Engineer: Which surface of the target does this nanobody cover?

Analyst: A mostly helical patch, with adjoining loops and a little strand, on OLC1v1015554C1 from Oldenlandia corymbosa var. corymbosa. Every structure and binding effect here is computed by a prediction model, not measured.

Engineer: I'll number both chains sequentially, without an antibody scheme.

The target is: MKMAMPKFEISFASSAQSVWMLILTLYFLAAGNGSMAVTMDAYLVFIDQPNGQEIMPFAVQILSSVLDSPTAAVKAIEYVQTFTGPGFSAVLTRDQASQLQSQPGVLSVEKTKKFSLD

The starting binder, our first baseline, is: QVQLQESGGGLVQAGGSLRLTCALSERVSSNYMLGWFRQPPGKEREFVASLILSNGFTHYTDSVKGRFTISRDNAENTLYLQMNSLKTEDTAVYYCAAIRLSDSRTGPYEEYWGQGTQVTVSS

A model of the two together, with the target as the first chain:
Amino acid sequence: MKMAMPKFEISFASSAQSVWMLILTLYFLAAGNGSMAVTMDAYLVFIDQPNGQEIMPFAVQILSSVLDSPTAAVKAIEYVQTFTGPGFSAVLTRDQASQLQSQPGVLSVEKTKKFSLD
Amino acid sequence: QVQLQESGGGLVQAGGSLRLTCALSERVSSNYMLGWFRQPPGKEREFVASLILSNGFTHYTDSVKGRFTISRDNAENTLYLQMNSLKTEDTAVYYCAAIRLSDSRTGPYEEYWGQGTQVTVSS
């Protein structure tokens, strides 16, 4: 597999590669642990976006409480979107996604299957 | 292009206090997060404290909560870290950072880091 990429924006070129890297990461974690594997999936999180605030800062604020740091929050976010309402996609464990349900400003958290289409 | 310069590090006894300063070469827009990170000897860089400019939200790693305070002087383009009740495990090189939290997906050049300042806490 060639991993050399041009200097394109990673999010465009990497949506299919992100799914591959996520799948490979989950596979290696499951194989490496032997007895207890932590499963991570993509979740689409819809938010009650504050007026005059972009989605990304609010998403980082929300995820920082669940992921213990804002840098972990930035790394977990795959994309932000407004198409079906303000929200973001994040790679999370089931427990982390469950904790998001109770966070102020979170309207819904839905596990997505859109990675299977890529 | 914003440049960041840390100062205020040094040698201090356990239980003491130190105030770190991060001078930014220019004002950054409200869609940035400012933060402090540290690299203890022989370890990876780790998060310490952050401040989201658009809404003032602060977050701290558990080990510094209640002892460290992040703050900003907007008029001076300066970020601070007040460190109280210092412990030997707080010994590290401390870095400030400015990280853009824009909805546009821009690459790593949207992160700006300082050169670091050494903090050494002796028993």

The first step swaps the binder's Leu101 to Met, in CDR3. The leucine rests against the target's Met56, Pro57 and Val60.

Analyst: That is predicted to diminish binding, and the model cannot place the binder reliably. Methionine is also hydrophobic, but its flexible, unbranched chain probably fits this patch less snugly.

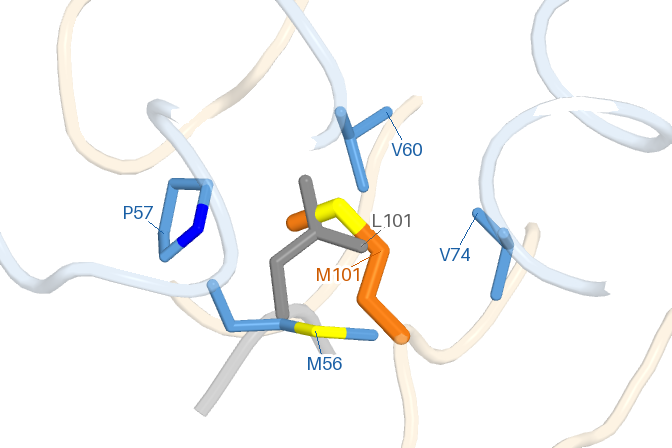
Leu101 to Met beside the target's Met56, Pro57 and Val60, with the old side chain gray, the new one orange and target residues blue. Dashes in these pictures mark polar contacts in a single prediction; the text counts only contacts that most of the models share.

Engineer: And the binder's Ser102 to Thr? The serine grazes the target's Glu54 and Met56.

Analyst: The prediction is about level, so we keep serine. Threonine brushes only Met56, the pose shifts, and the binder's Asp103 loses its backbone hydrogen bond to Glu54, apparently at little net cost.

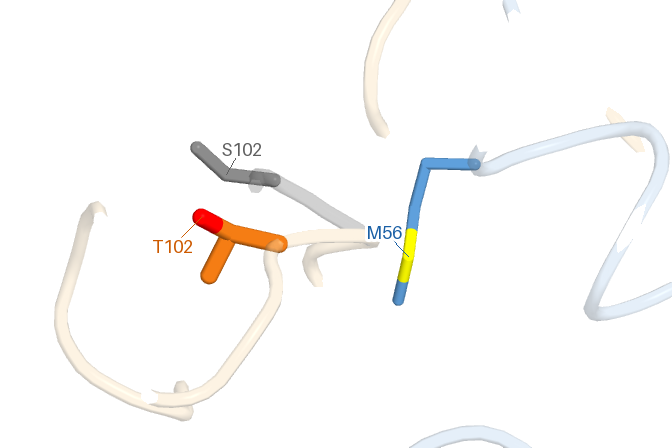
Ser102 to Thr near the target's Met56.

Engineer: What about Thr106 to Arg, at a CDR3 position with no lasting target contact?

Analyst: Predicted binding hardly moves, and the baseline stands. Arginine finds no steady partner either, which may be why, although the binder's Arg105 gains a hydrogen bond to the backbone of the target's Ile77.

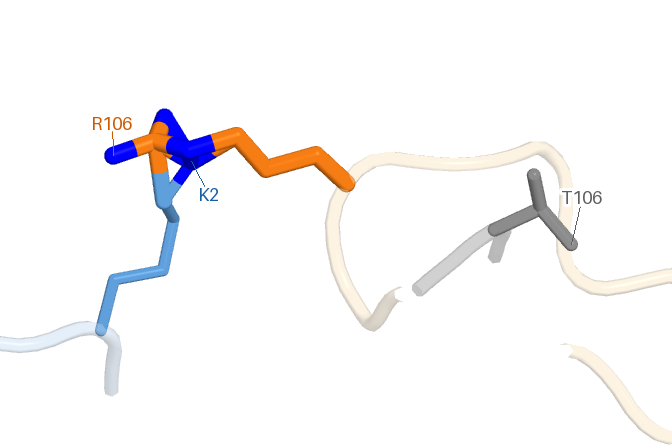
Thr106 to Arg, with the target's Lys2.

Engineer: In CDR2, the binder's Phe57 lies against the target's Gln61. Suppose we swap Phe57 to Leu.

Analyst: The modelled interaction gets much weaker, with no dependable pose. A flat ring likely covers the helix surface in a way leucine cannot.

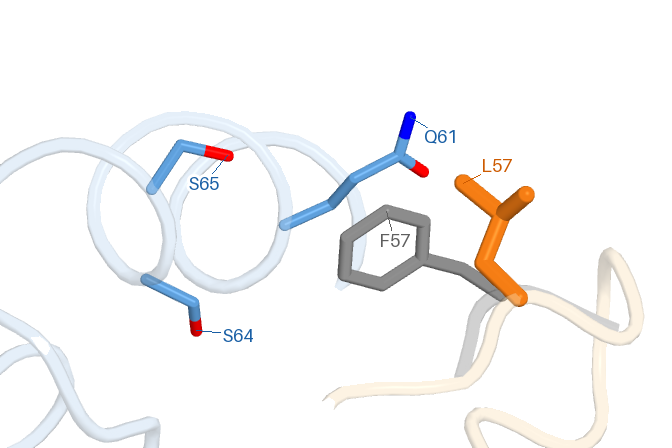
Phe57 to Leu by the target's Gln61, Ser64 and Ser65.

Engineer: How does the binder's Leu101 to Ala fare, against the target's Met56, Pro57 and Val60?

Analyst: It comes out far behind in the prediction, and the placement becomes uncertain. A lone methyl group presumably leaves that hydrophobic patch unfilled.

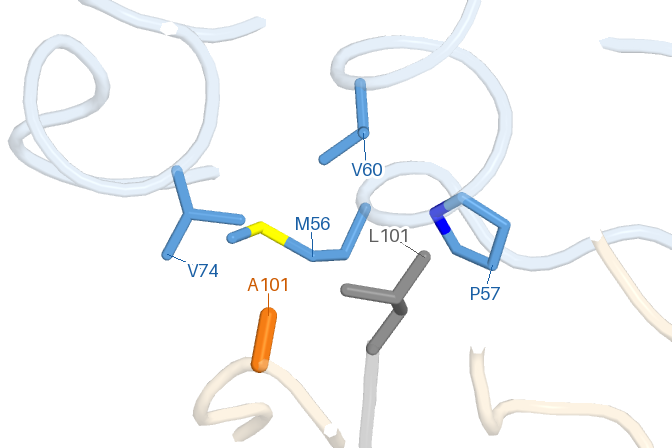
Leu101 to Ala facing the target's Met56, Pro57 and Val60.

Engineer: And Leu101 to Arg, on the same patch?

Analyst: That is expected to hurt badly. No convincing complex emerges, perhaps because a long, charged side chain is costly to bury among nonpolar ones.

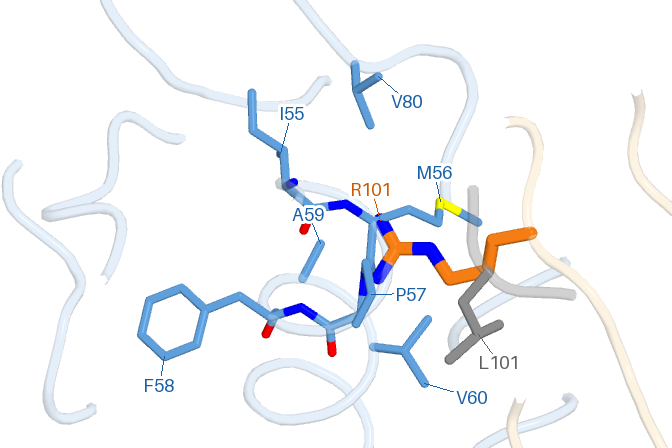
Leu101 to Arg among target residues including Met56, Pro57 and Val60.

Engineer: In CDR1, Asn31 has no steady hold on the target. What does Asn31 to Tyr do?

Analyst: It roughly ties in the prediction, so asparagine stays. Tyrosine leans on the target's Glu54 and hydrogen bonds to it, but an added contact need not bring a net gain.

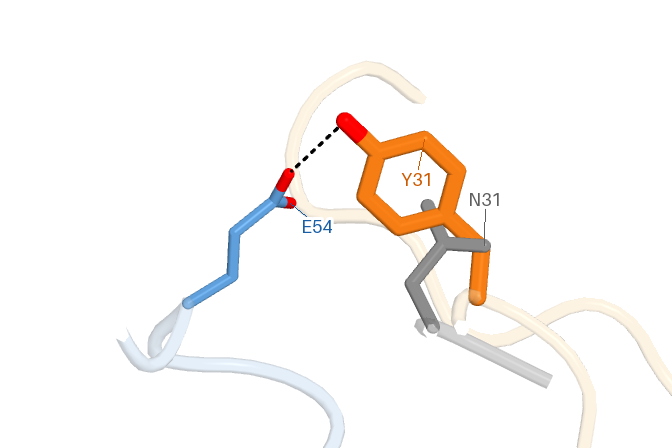
Asn31 to Tyr beside the target's Glu54.

Engineer: Next is the binder's Arg105 to Asp. The arginine only skims the target's Ser11.

Analyst: The binder is much less likely to bind, by the model, and has no settled pose. The target's Glu9, Glu54 and Glu78 lie in the vicinity, so reversing the charge plausibly turns attraction into repulsion.

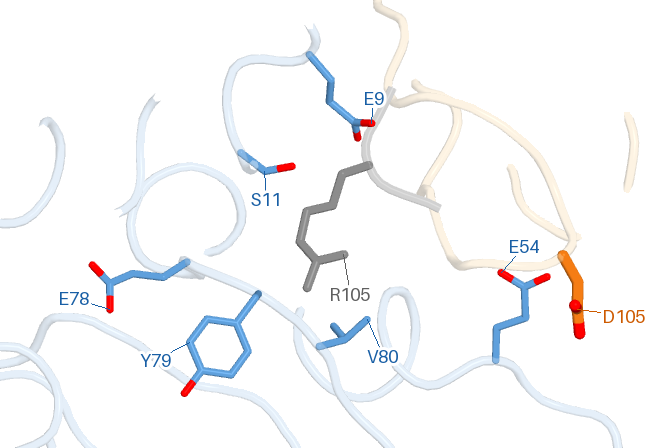
Arg105 to Asp, with the target's Glu9, Ser11, Glu54 and Glu78.

Engineer: Back at the binder's Asn31, which lacks a regular partner, what about Asn31 to Phe?

Analyst: Predicted binding drops sharply, and the docking is unreliable. Asparagine and tyrosine both carry a polar group, so a bare ring may sit poorly near the target's charged Glu54.

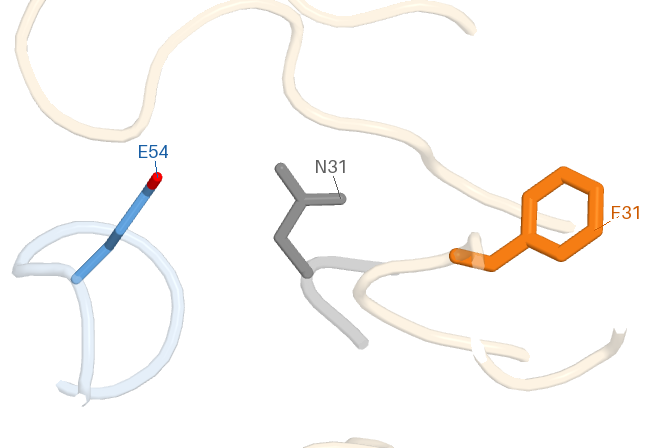
Asn31 to Phe near the target's Glu54.

Engineer: The binder's Ile52, in CDR2, presses on the target's Gln61. What happens with Ile52 to Ala?

Analyst: The swap is predicted to diminish binding greatly, leaving the pose in doubt. Trimming the side chain probably opens a gap against the helix.

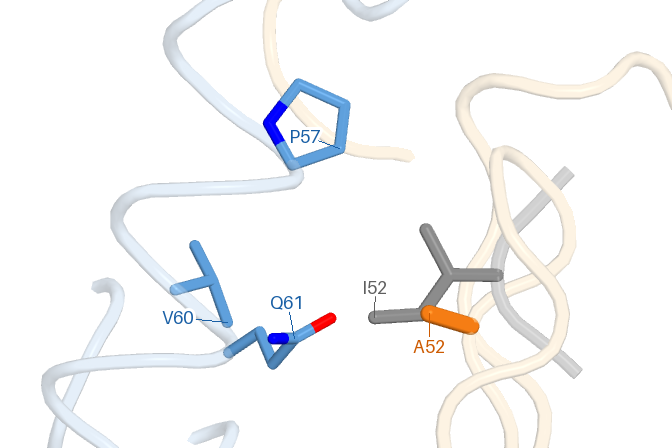
Ile52 to Ala opposite the target's Pro57, Val60 and Gln61.

Engineer: What if we swap the binder's Leu101 to Trp, where it meets the target's Met56, Pro57 and Val60?

Analyst: The modelled interaction weakens severely, without a trustworthy arrangement. The indole is probably too bulky for the space leucine occupies.

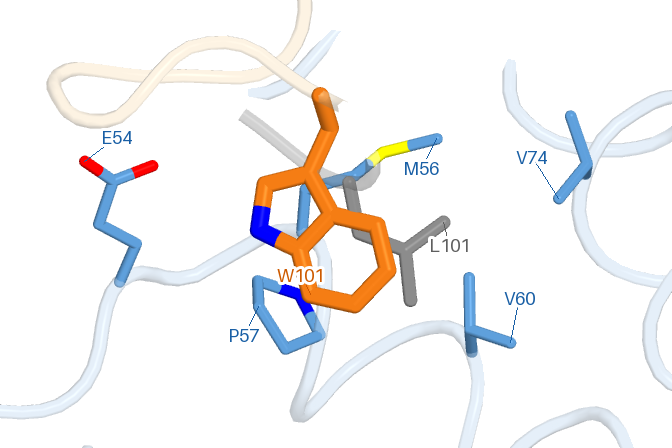
Leu101 to Trp by the target's Met56, Pro57 and Val60.

Engineer: Consider Glu111 to Asp, in CDR3. The glutamate makes no consistent target contact.

Analyst: That is expected to help, and it becomes the baseline. Aspartate has no consistent target contact either, so the contacts don't explain the gain. The shorter side chain might influence how the loop sits.

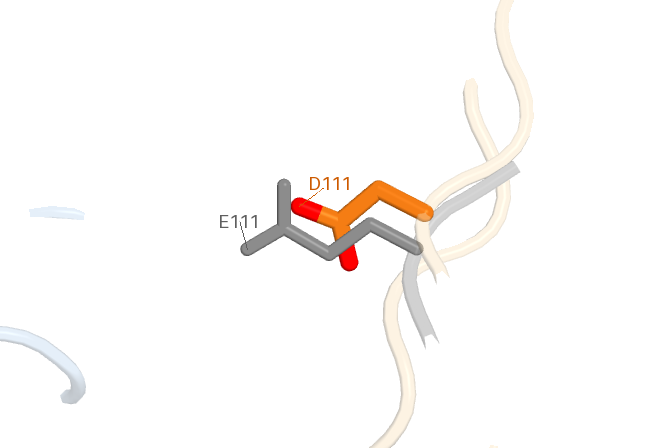
Glu111 to Asp, with no target residue close enough to show.

Engineer: With Asp111 in place, how about the binder's Ser102 to Arg? The serine still lightly touches the target's Glu54 and Met56.

Analyst: It falls behind in the prediction. Arginine just grazes Met56. The binder's Arg105 gains packing on the target's Glu78, but its Leu101 leaves the target's Val60, and its Asp103 loses both packing and the backbone hydrogen bond with Glu54. The large side chain seems to disturb its neighbours.

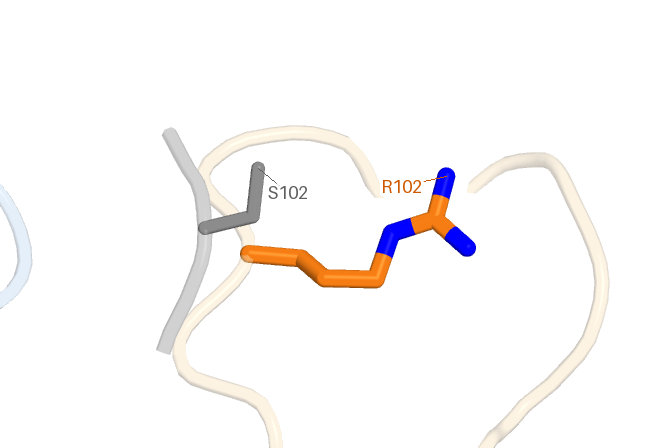
Ser102 to Arg, with no target residue near enough to draw.

Engineer: In this baseline, the binder's Leu101 contacts the target's Pro57 and Val60. What of Leu101 to Tyr?

Analyst: It is expected to hurt a great deal, and the model settles on no clear pose. Alongside the other replacements, this suggests the site selects leucine's shape as well as its hydrophobicity.

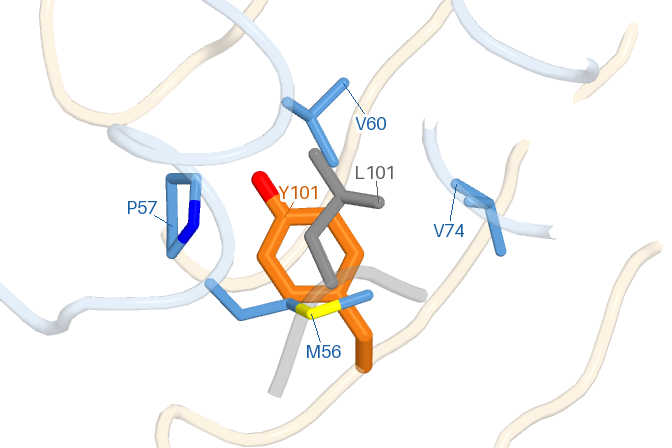
Leu101 to Tyr near the target's Met56, Pro57 and Val60.

Engineer: And the binder's Ser102 to Leu, replacing those glancing contacts with the target's Glu54 and Met56?

Analyst: The design is less likely to bind, by the model. Leucine only brushes Met56, and the binder's Asp103 again loses its backbone hydrogen bond to Glu54. Threonine lost that bond without a penalty, so it can't be the whole explanation. A small, polar residue may simply suit this spot.

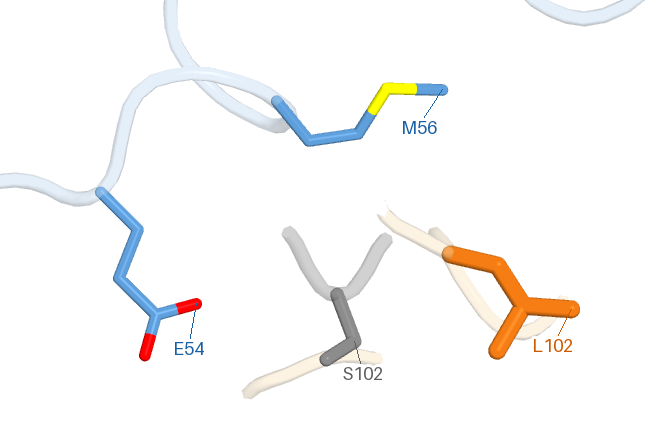
Ser102 to Leu beside the target's Glu54 and Met56.

Engineer: In CDR2, the binder's Asn55 hydrogen bonds to the target's Gln61. What does Asn55 to Ile do?

Analyst: It is predicted to boost binding substantially and joins Asp111 in the baseline. Isoleucine nestles against the target's Pro57, Phe58 and Gln61. The binder's Ile52, Leu101 and Arg105 also pick up packing on the target's Val60, Met56 and Val74, respectively. Covering nonpolar surface likely repays more than the lost hydrogen bond, and may seat the whole binder better.

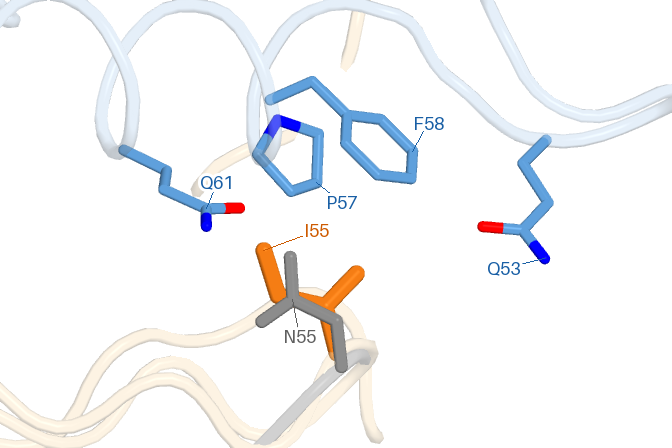
Asn55 to Ile against the target's Pro57, Phe58 and Gln61.

Engineer: Also in CDR2, His59 sits against the target's Ser64. What about His59 to Asn?

Analyst: The modelled interaction gets stronger, so this swap is kept too. Asparagine makes only faint contact with Ser64. Removing the ring may ease crowding, though the contacts alone don't account for the improvement.

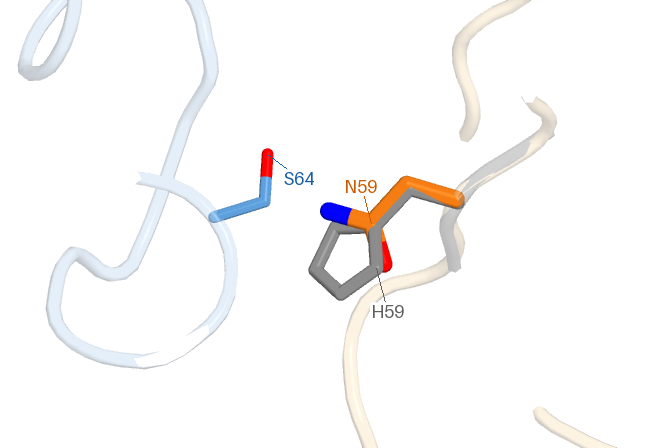
His59 to Asn near the target's Ser64.

Engineer: Which design is best overall?

Analyst: The one combining Glu111 to Asp, Asn55 to Ile and His59 to Asn. It comes out far ahead of the start in the prediction, with a confidently modelled interface.

Its sequence is: QVQLQESGGGLVQAGGSLRLTCALSERVSSNYMLGWFRQPPGKEREFVASLILSIGFTNYTDSVKGRFTISRDNAENTLYLQMNSLKTEDTAVYYCAAIRLSDSRTGPYEDYWGQGTQVTVSS

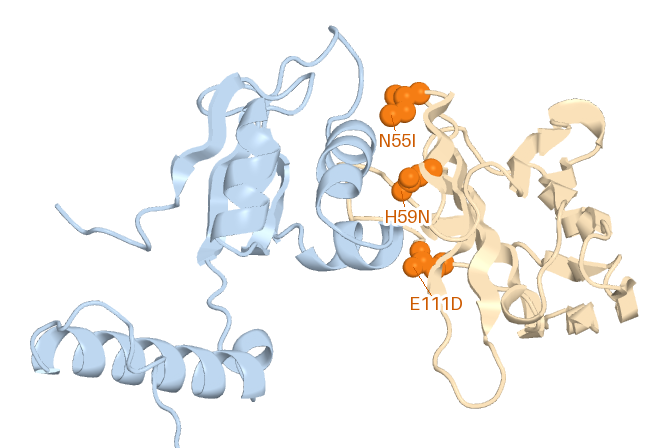
The final complex, with the target pale blue, the binder pale orange and the changed side chains as orange spheres.

Engineer: So what does this target want from a binder?

Analyst: The predictions favor well-fitted hydrophobic side chains along the target's helix from Met56 to Ser64. On the binder, that means Leu101 over the target's Met56, Pro57 and Val60, branched Ile52 and Ile55 around its Pro57 and Gln61, and aromatic Phe57 against its Gln61 and Ser64.

The binder's Asp103 hydrogen bonds to the backbone of the target's Ile55 and Met56, while its Met33, Phe37 and Phe47 cover the target's Ser69 to Thr71, though no swap tests those positions. In the final model, the binder's Ser102 also hydrogen bonds to the target's Glu54.

Elsewhere on the binder, the predictions favor a small, polar residue at 102, asparagine at 59 and aspartate at 111. They argue against replacing Leu101, shrinking Ile52 or Phe57, reversing the charge of Arg105, or putting phenylalanine at 31.